Researcher: The target is a DUF4228 domain-containing protein from Mesangiospermae, possibly just one domain of it.

Target: MGACTSSPRSKASKGGANFIRRPLTAKVIHVDGRMQELKVSVAAKNVTSQNPDHFLCSSESMSINTWVPHVPDEEKLQLGQIYFLLPVSQFHNKPITLKDLCVLAIKASSAIGHDS

Starting minibinder: NLTEEEEERLAGESPEANKRYIARRILRLTAQRMVEYAIAKSPGGGISEAAFQEVLRVLEELKSKASGRDKPIVDLLRMFFLEKVAEAKAAMAQ

In silico complex, binder last:
Amino acid sequence: MGACTSSPRSKASKGGANFIRRPLTAKVIHVDGRMQELKVSVAAKNVTSQNPDHFLCSSESMSINTWVPHVPDEEKLQLGQIYFLLPVSQFHNKPITLKDLCVLAIKASSAIGHDS
Amino acid sequence: NLTEEEEERLAGESPEANKRYIARRILRLTAQRMVEYAIAKSPGGGISEAAFQEVLRVLEELKSKASGRDKPIVDLLRMFFLEKVAEAKAAMAQ
Repeated sequence: MGACTSSPRSKASKGGANFIRRPLTAKVIHVDGRMQELKVSVAAKNVTSQNPDHFLCSSESMSINTWVPHVPDEEKLQLGQIYFLLPVSQFHNKPITLKDLCVLAIKASSAIGHDS
Repeated sequence: NLTEEEEERLAGESPEANKRYIARRILRLTAQRMVEYAIAKSPGGGISEAAFQEVLRVLEELKSKASGRDKPIVDLLRMFFLEKVAEAKAAMAQ
């Protein structure tokens, strides 16, 4: 019986506000390098309706040499998640290449680091 | 250089630290996809020298075309790719 002693964890911290809470946002990276931050979990169509001929893709769902999956119109964008807003014309009929993904990532990183 | 865990911890302390964490997280995720690509291109399920060099060649091309302000970002992506290749090879070699 004694081998199941777990550490006395899970006591809620009572004082010492050394823990800084990070506000979560959904981040939408536009191909021109702009970053849009959303503080509320809205449906994807709230973004795509403002950007005709574009679609959203979660950064975590992209794979090289695969078709870029679309976030469905009714799906709520998750706080803490990064999305790309991509033109349909550029990605509609071809899988994303290694070079395409790297270009998107470099542009996104540049935009986030320099959004003033 | 901070580890990813240290960067995540610091991200809540300022908007600048949060942006740095997110920008680097994108690059780390991309590096993982690049390793998956190299594995998929490699006969036998490891990472062939040819696939590895193809990825490096693409990064060199992107660096040569990048603005001076973006060249360090390409270098950072290359660094993350090399880290993840090393991790993948270690996991395969056990």

Modeller: All structures and binding effects discussed here are computed, not measured.

Researcher: What does V58M+E61F do in the binder's helix 3?

Modeller: It is predicted to destabilize the complex. Position 58 keeps target L98 but trades K99 for C102. F61 merely rests against target K99, where E61 forms a salt bridge. Losing that charge pair may be the cost.

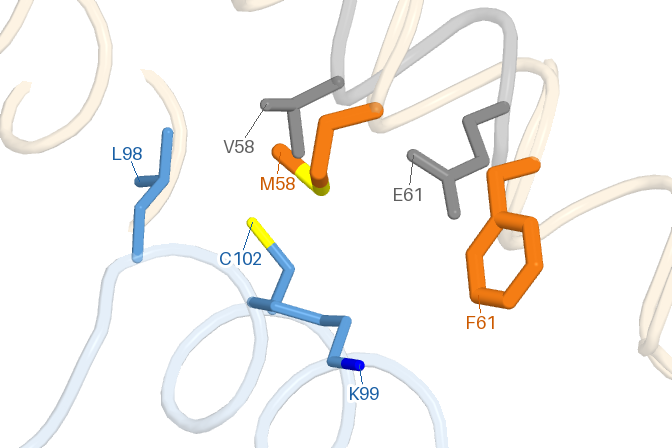
V58M+E61F beside target L98, K99 and C102, with old side chains gray, new ones orange and target residues blue. Dashes in these pictures mark polar contacts in a single prediction; the discussion ignores those that don't recur across predictions.

Researcher: And E13D+L77F, in helices 1 and 4?

Modeller: The predicted effect is neutral. D13 only grazes target F19, while E13 has no lasting contact. F77 retains leucine's contacts with target C102 and I106 and adds A105, so a ring seems to fit without helping.

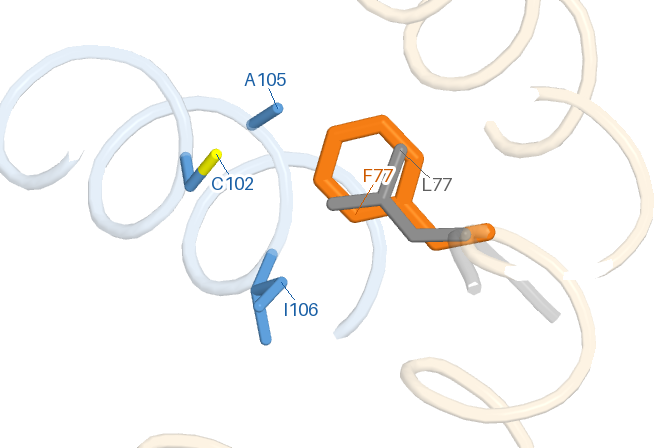
L77F with target C102, A105 and I106.

Researcher: What about L62F+V74I, in helices 3 and 4?

Modeller: It ranks level with the parent. Both positions keep their target partners, including I106, and F62 adds C102 and V103. However, binder M34 and L77 lose C102, so the extra bulk may only redistribute packing.

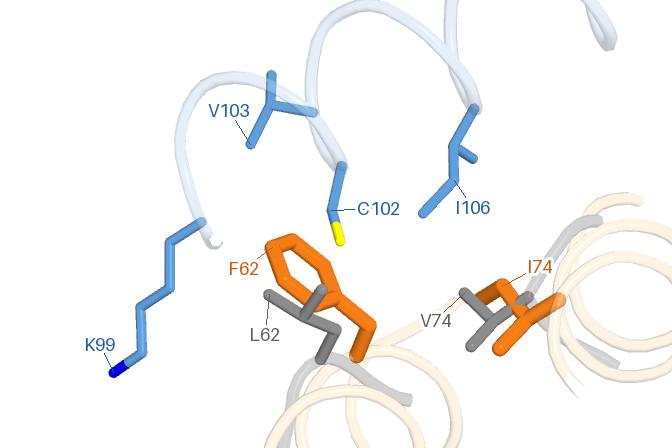
L62F+V74I with target K99, C102, V103 and I106.

Researcher: How does A11L+E13A fare in helix 1?

Modeller: Predicted binding is essentially unchanged. Neither original residue holds a steady contact, and afterwards L11 just brushes target R21.

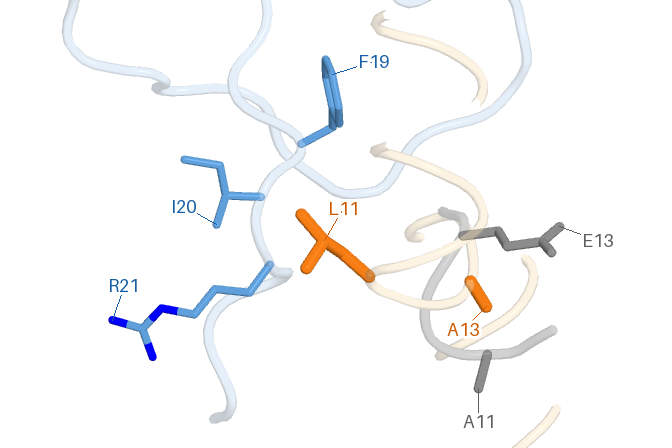
A11L+E13A near target F19, I20 and R21, with the old binder overlaid on the new pose.

Researcher: And K19F+V58L, in helices 2 and 3?

Modeller: This mutant is predicted to bind worse. F19 keeps lysine's contact with target I112 and adds M35, while L58 meets target L98 and K99 just as valine does. The contacts don't explain the drop.

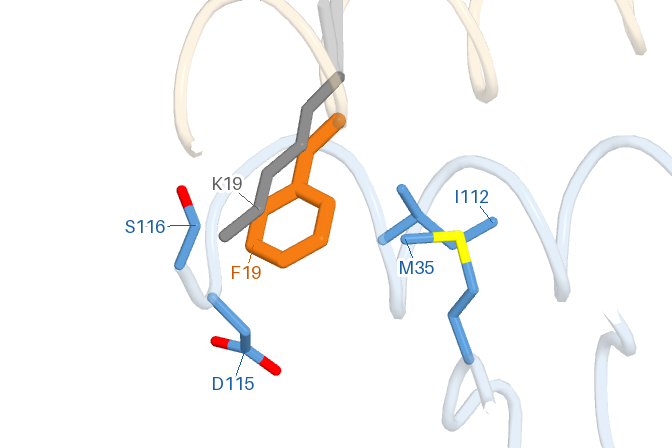
K19F with target M35, I112, D115 and S116.

Researcher: What happens with A23T+L29Q in helix 2?

Modeller: The ranking holds steady. Threonine, like alanine, sits against target S109 and I112. Position 29 exchanges packing on target E60 for a hydrogen bond to S59, suggesting it tolerates a polar side chain.

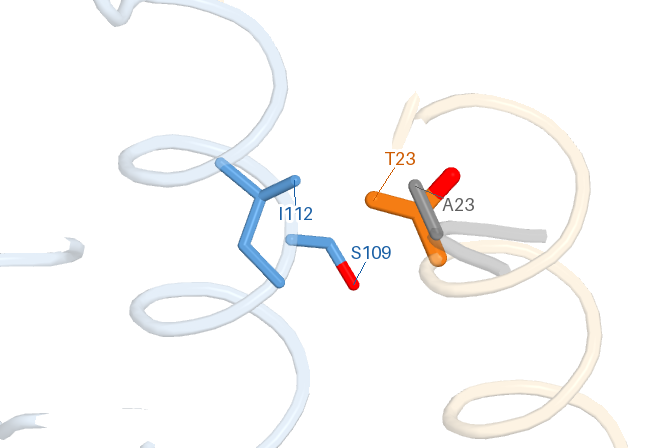
A23T with target S109 and I112.

Researcher: And V55I+L77R, in helices 3 and 4?

Modeller: The predicted effect is strongly negative. I55 packs against target L98, which valine hardly reaches. R77 keeps target C102 and I106 and hydrogen-bonds to the C102 backbone, but probably buries a charge in a nonpolar patch that accepts leucine or phenylalanine. The salt bridge from binder R25 to target E60 also disappears.

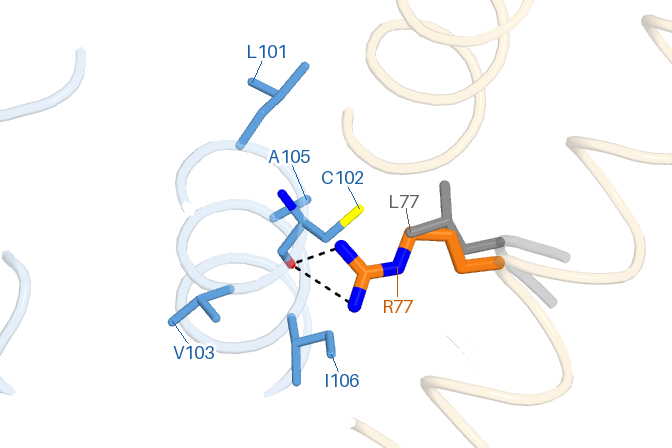
L77R with target L101, C102, V103, A105 and I106.

Researcher: What about G12W+V74A, in helices 1 and 4?

Modeller: By the model, it is about as likely to bind as the parent. W12 leans on target R21, which glycine only skims, while A74 nearly lets go of target I106. These may offset each other, or both may matter little.

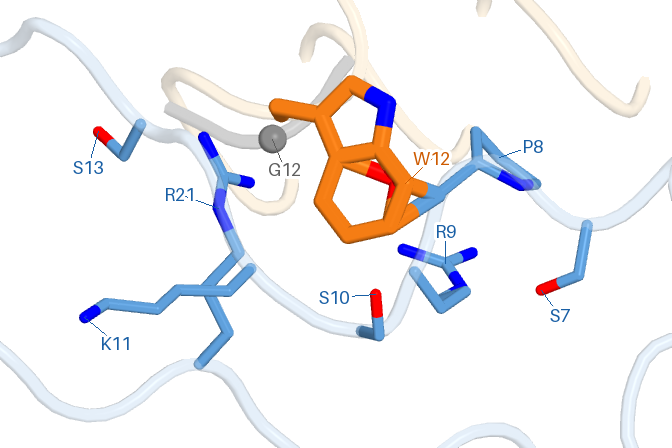
G12W near target residues including R9 and R21, with the old binder overlaid on the new pose.

Researcher: And R25I+Y37V in helix 2?

Modeller: It ranks far lower. R25 gives up its salt bridge to target E60 and hydrogen bond to the G80 backbone, and Y37 its packing on target I64 and L98. Neither shorter replacement makes steady contact, and the pose shifts. Either loss could be responsible.

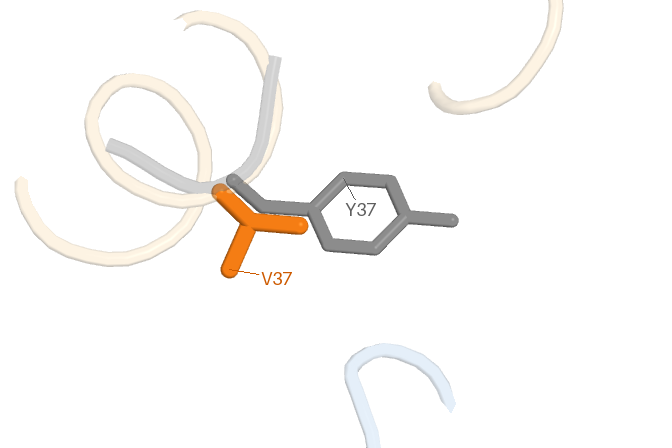
Y37V, with the old binder overlaid on the new pose and no target residue close enough to draw.

Researcher: What does G12E+K19E do, in helices 1 and 2?

Modeller: It is predicted to stabilize the complex and becomes the parent. E12 loses glycine's faint contacts with target R21 and R22. E19 only grazes target I112 and D115, whereas lysine packs on I112. Binder I26 gains target S109, so helix 2 may seat better, but the contacts offer no clear explanation.

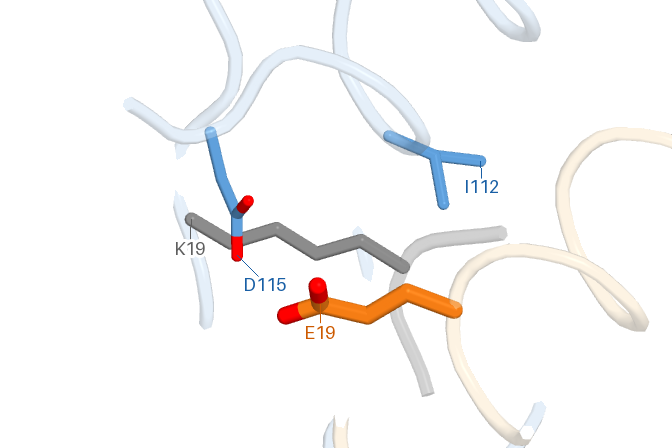
K19E with target I112 and D115.

Researcher: And N18R+E19K, in helix 2 of that parent?

Modeller: The model makes it less likely to bind. K19 regains target I112 and hydrogen-bonds to the D115 backbone. R18, replacing an asparagine with no steady contact, lies against target R22, where like charges may repel. Binder A23 and I26 also lose contacts with target S109.

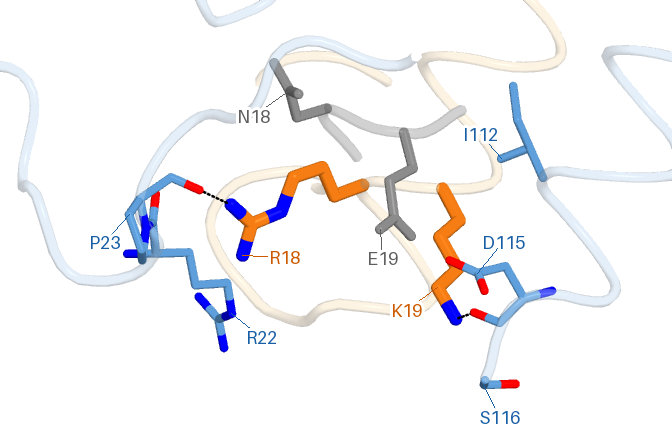
N18R+E19K with target R22, P23, I112, D115 and S116.

Researcher: What about E12G+I22Y, in helices 1 and 2?

Modeller: The predicted effect is positive, making this the parent, with E19 retained. Unlike the detached E12, the restored glycine forms a backbone-to-backbone hydrogen bond with target R22, and binder R9's backbone bonds to target R21. Y22 keeps target K27 and I112 but loses I82. Its ring may suit lying along lysine's chain, though neither change is isolated.

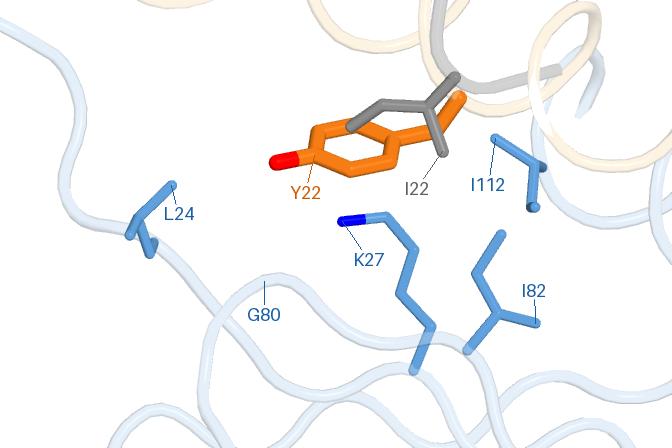
I22Y with target L24, K27, G80, I82 and I112.

Researcher: And E19K+M34A in helix 2?

Modeller: There is no appreciable predicted effect. K19 swaps glutamate's glancing contacts for a hydrogen bond to the backbone of target D115. A34 largely gives up methionine's packing on target L98 and C102. Unless the changes cancel, neither E19 nor M34 looks essential.

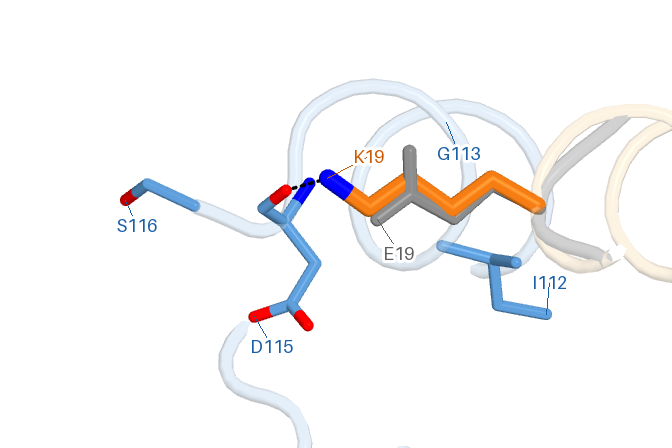
E19K with target I112, G113, D115 and S116.

Researcher: How about A23L+L29M, in the same helix?

Modeller: It ranks lower than the parent. M29 preserves leucine's contacts with target S59 and E60. L23 still meets target S109 and I112, but its backbone no longer hydrogen-bonds to S109. Leucine may be too large for a spot that accepts alanine or threonine.

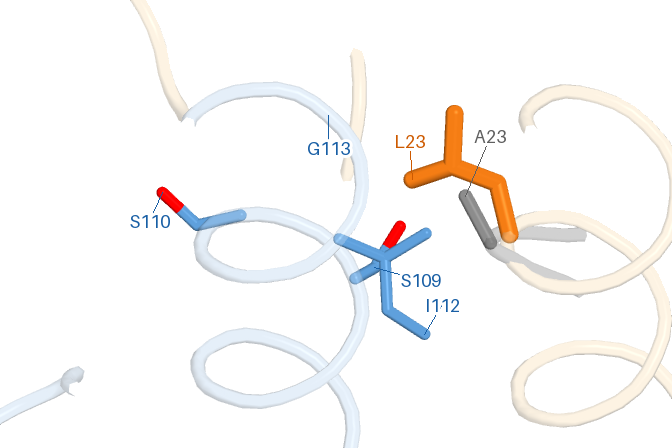
A23L with target S109, S110, I112 and G113.

Researcher: And G12Q+I26T, in helices 1 and 2?

Modeller: This is predicted to destabilize the complex. Q12 keeps the backbone bond to target R22, although binder R9 loses its bond to R21. I26 touches target F84, A105, A108 and S109, but T26 reaches only A105. A smaller, polar residue probably underfills that mostly hydrophobic site.

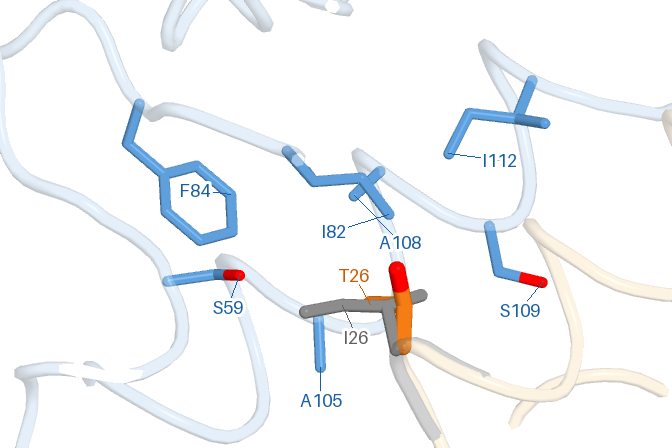
I26T with target residues including F84, A105, A108 and S109.

Researcher: What does T30L+Y37N do in helix 2?

Modeller: It is predicted to bind about as well as the parent. L30 adds target C102 to threonine's L101 and A105, while N37 keeps target I64 but loses L98. Tyrosine thus seems replaceable, pointing tentatively to R25 as the larger loss in R25I+Y37V.

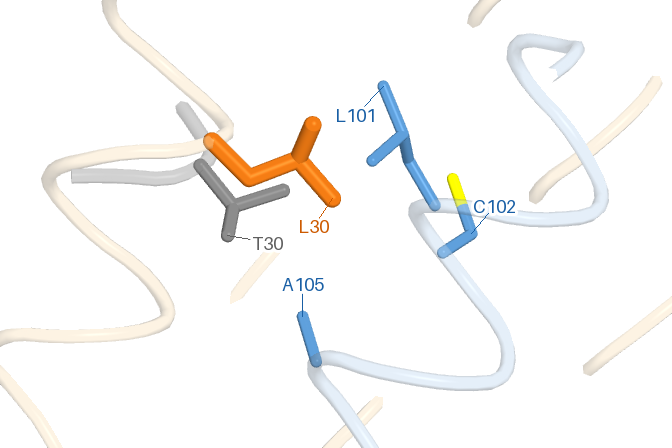
T30L with target L101, C102 and A105.

Researcher: And N18R+V58G, in helices 2 and 3?

Modeller: The predicted effect is negative. Where asparagine barely reaches the target, R18 hydrogen-bonds to the backbone of target R22 and P23, but again brings like charges together. G58 abandons target L98 and K99, and glycine may weaken the helix. Binder R9 and G12 also lose their backbone bonds.

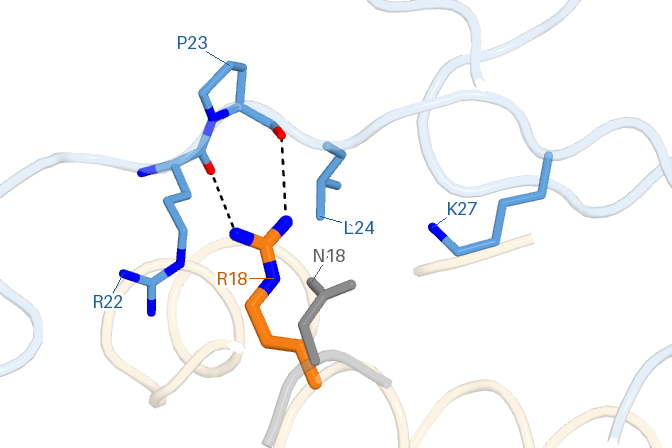
N18R with target R22, P23, L24 and K27.

Researcher: Which design is best overall?

Modeller: The current parent, which ranks far higher than the start and has a confidently predicted interface. With position 12 back to glycine, it differs only by K19E+I22Y.

Final design: NLTEEEEERLAGESPEANERYYARRILRLTAQRMVEYAIAKSPGGGISEAAFQEVLRVLEELKSKASGRDKPIVDLLRMFFLEKVAEAKAAMAQ

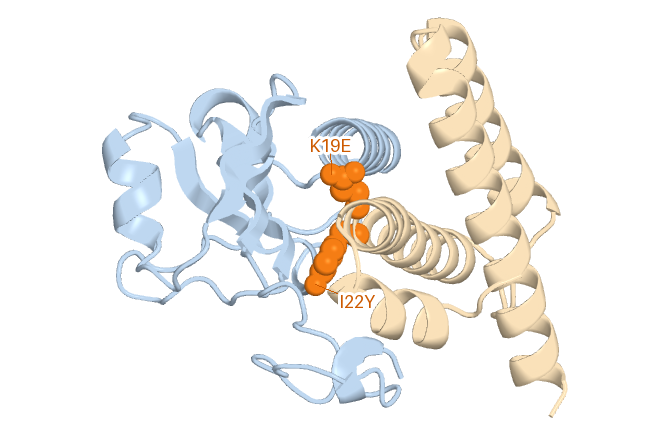
The final complex, target pale blue and binder pale orange, with side chains that differ from the start as orange spheres.

Researcher: What does this target want from a binder?

Modeller: The predictions favor mostly nonpolar packing along the target helix from L98 to I112, though paired changes leave individual contributions uncertain. On the binder, that means isoleucine at 26, a small residue at 23, valine at 58, and leucine or phenylalanine at 62 and 77. Around that core, they favor R25 paired with target E60, E61 paired with target K99, and Y22 against target K27, alongside E19 and G12. Binder positions 29, 30, 34 and 74 seem more forgiving.

They disfavor arginine at 77 or at 18 beside target R22, leucine at 23, threonine at 26, and removing either salt bridge. Added bulk or hydrogen bonds do not reliably improve predicted binding.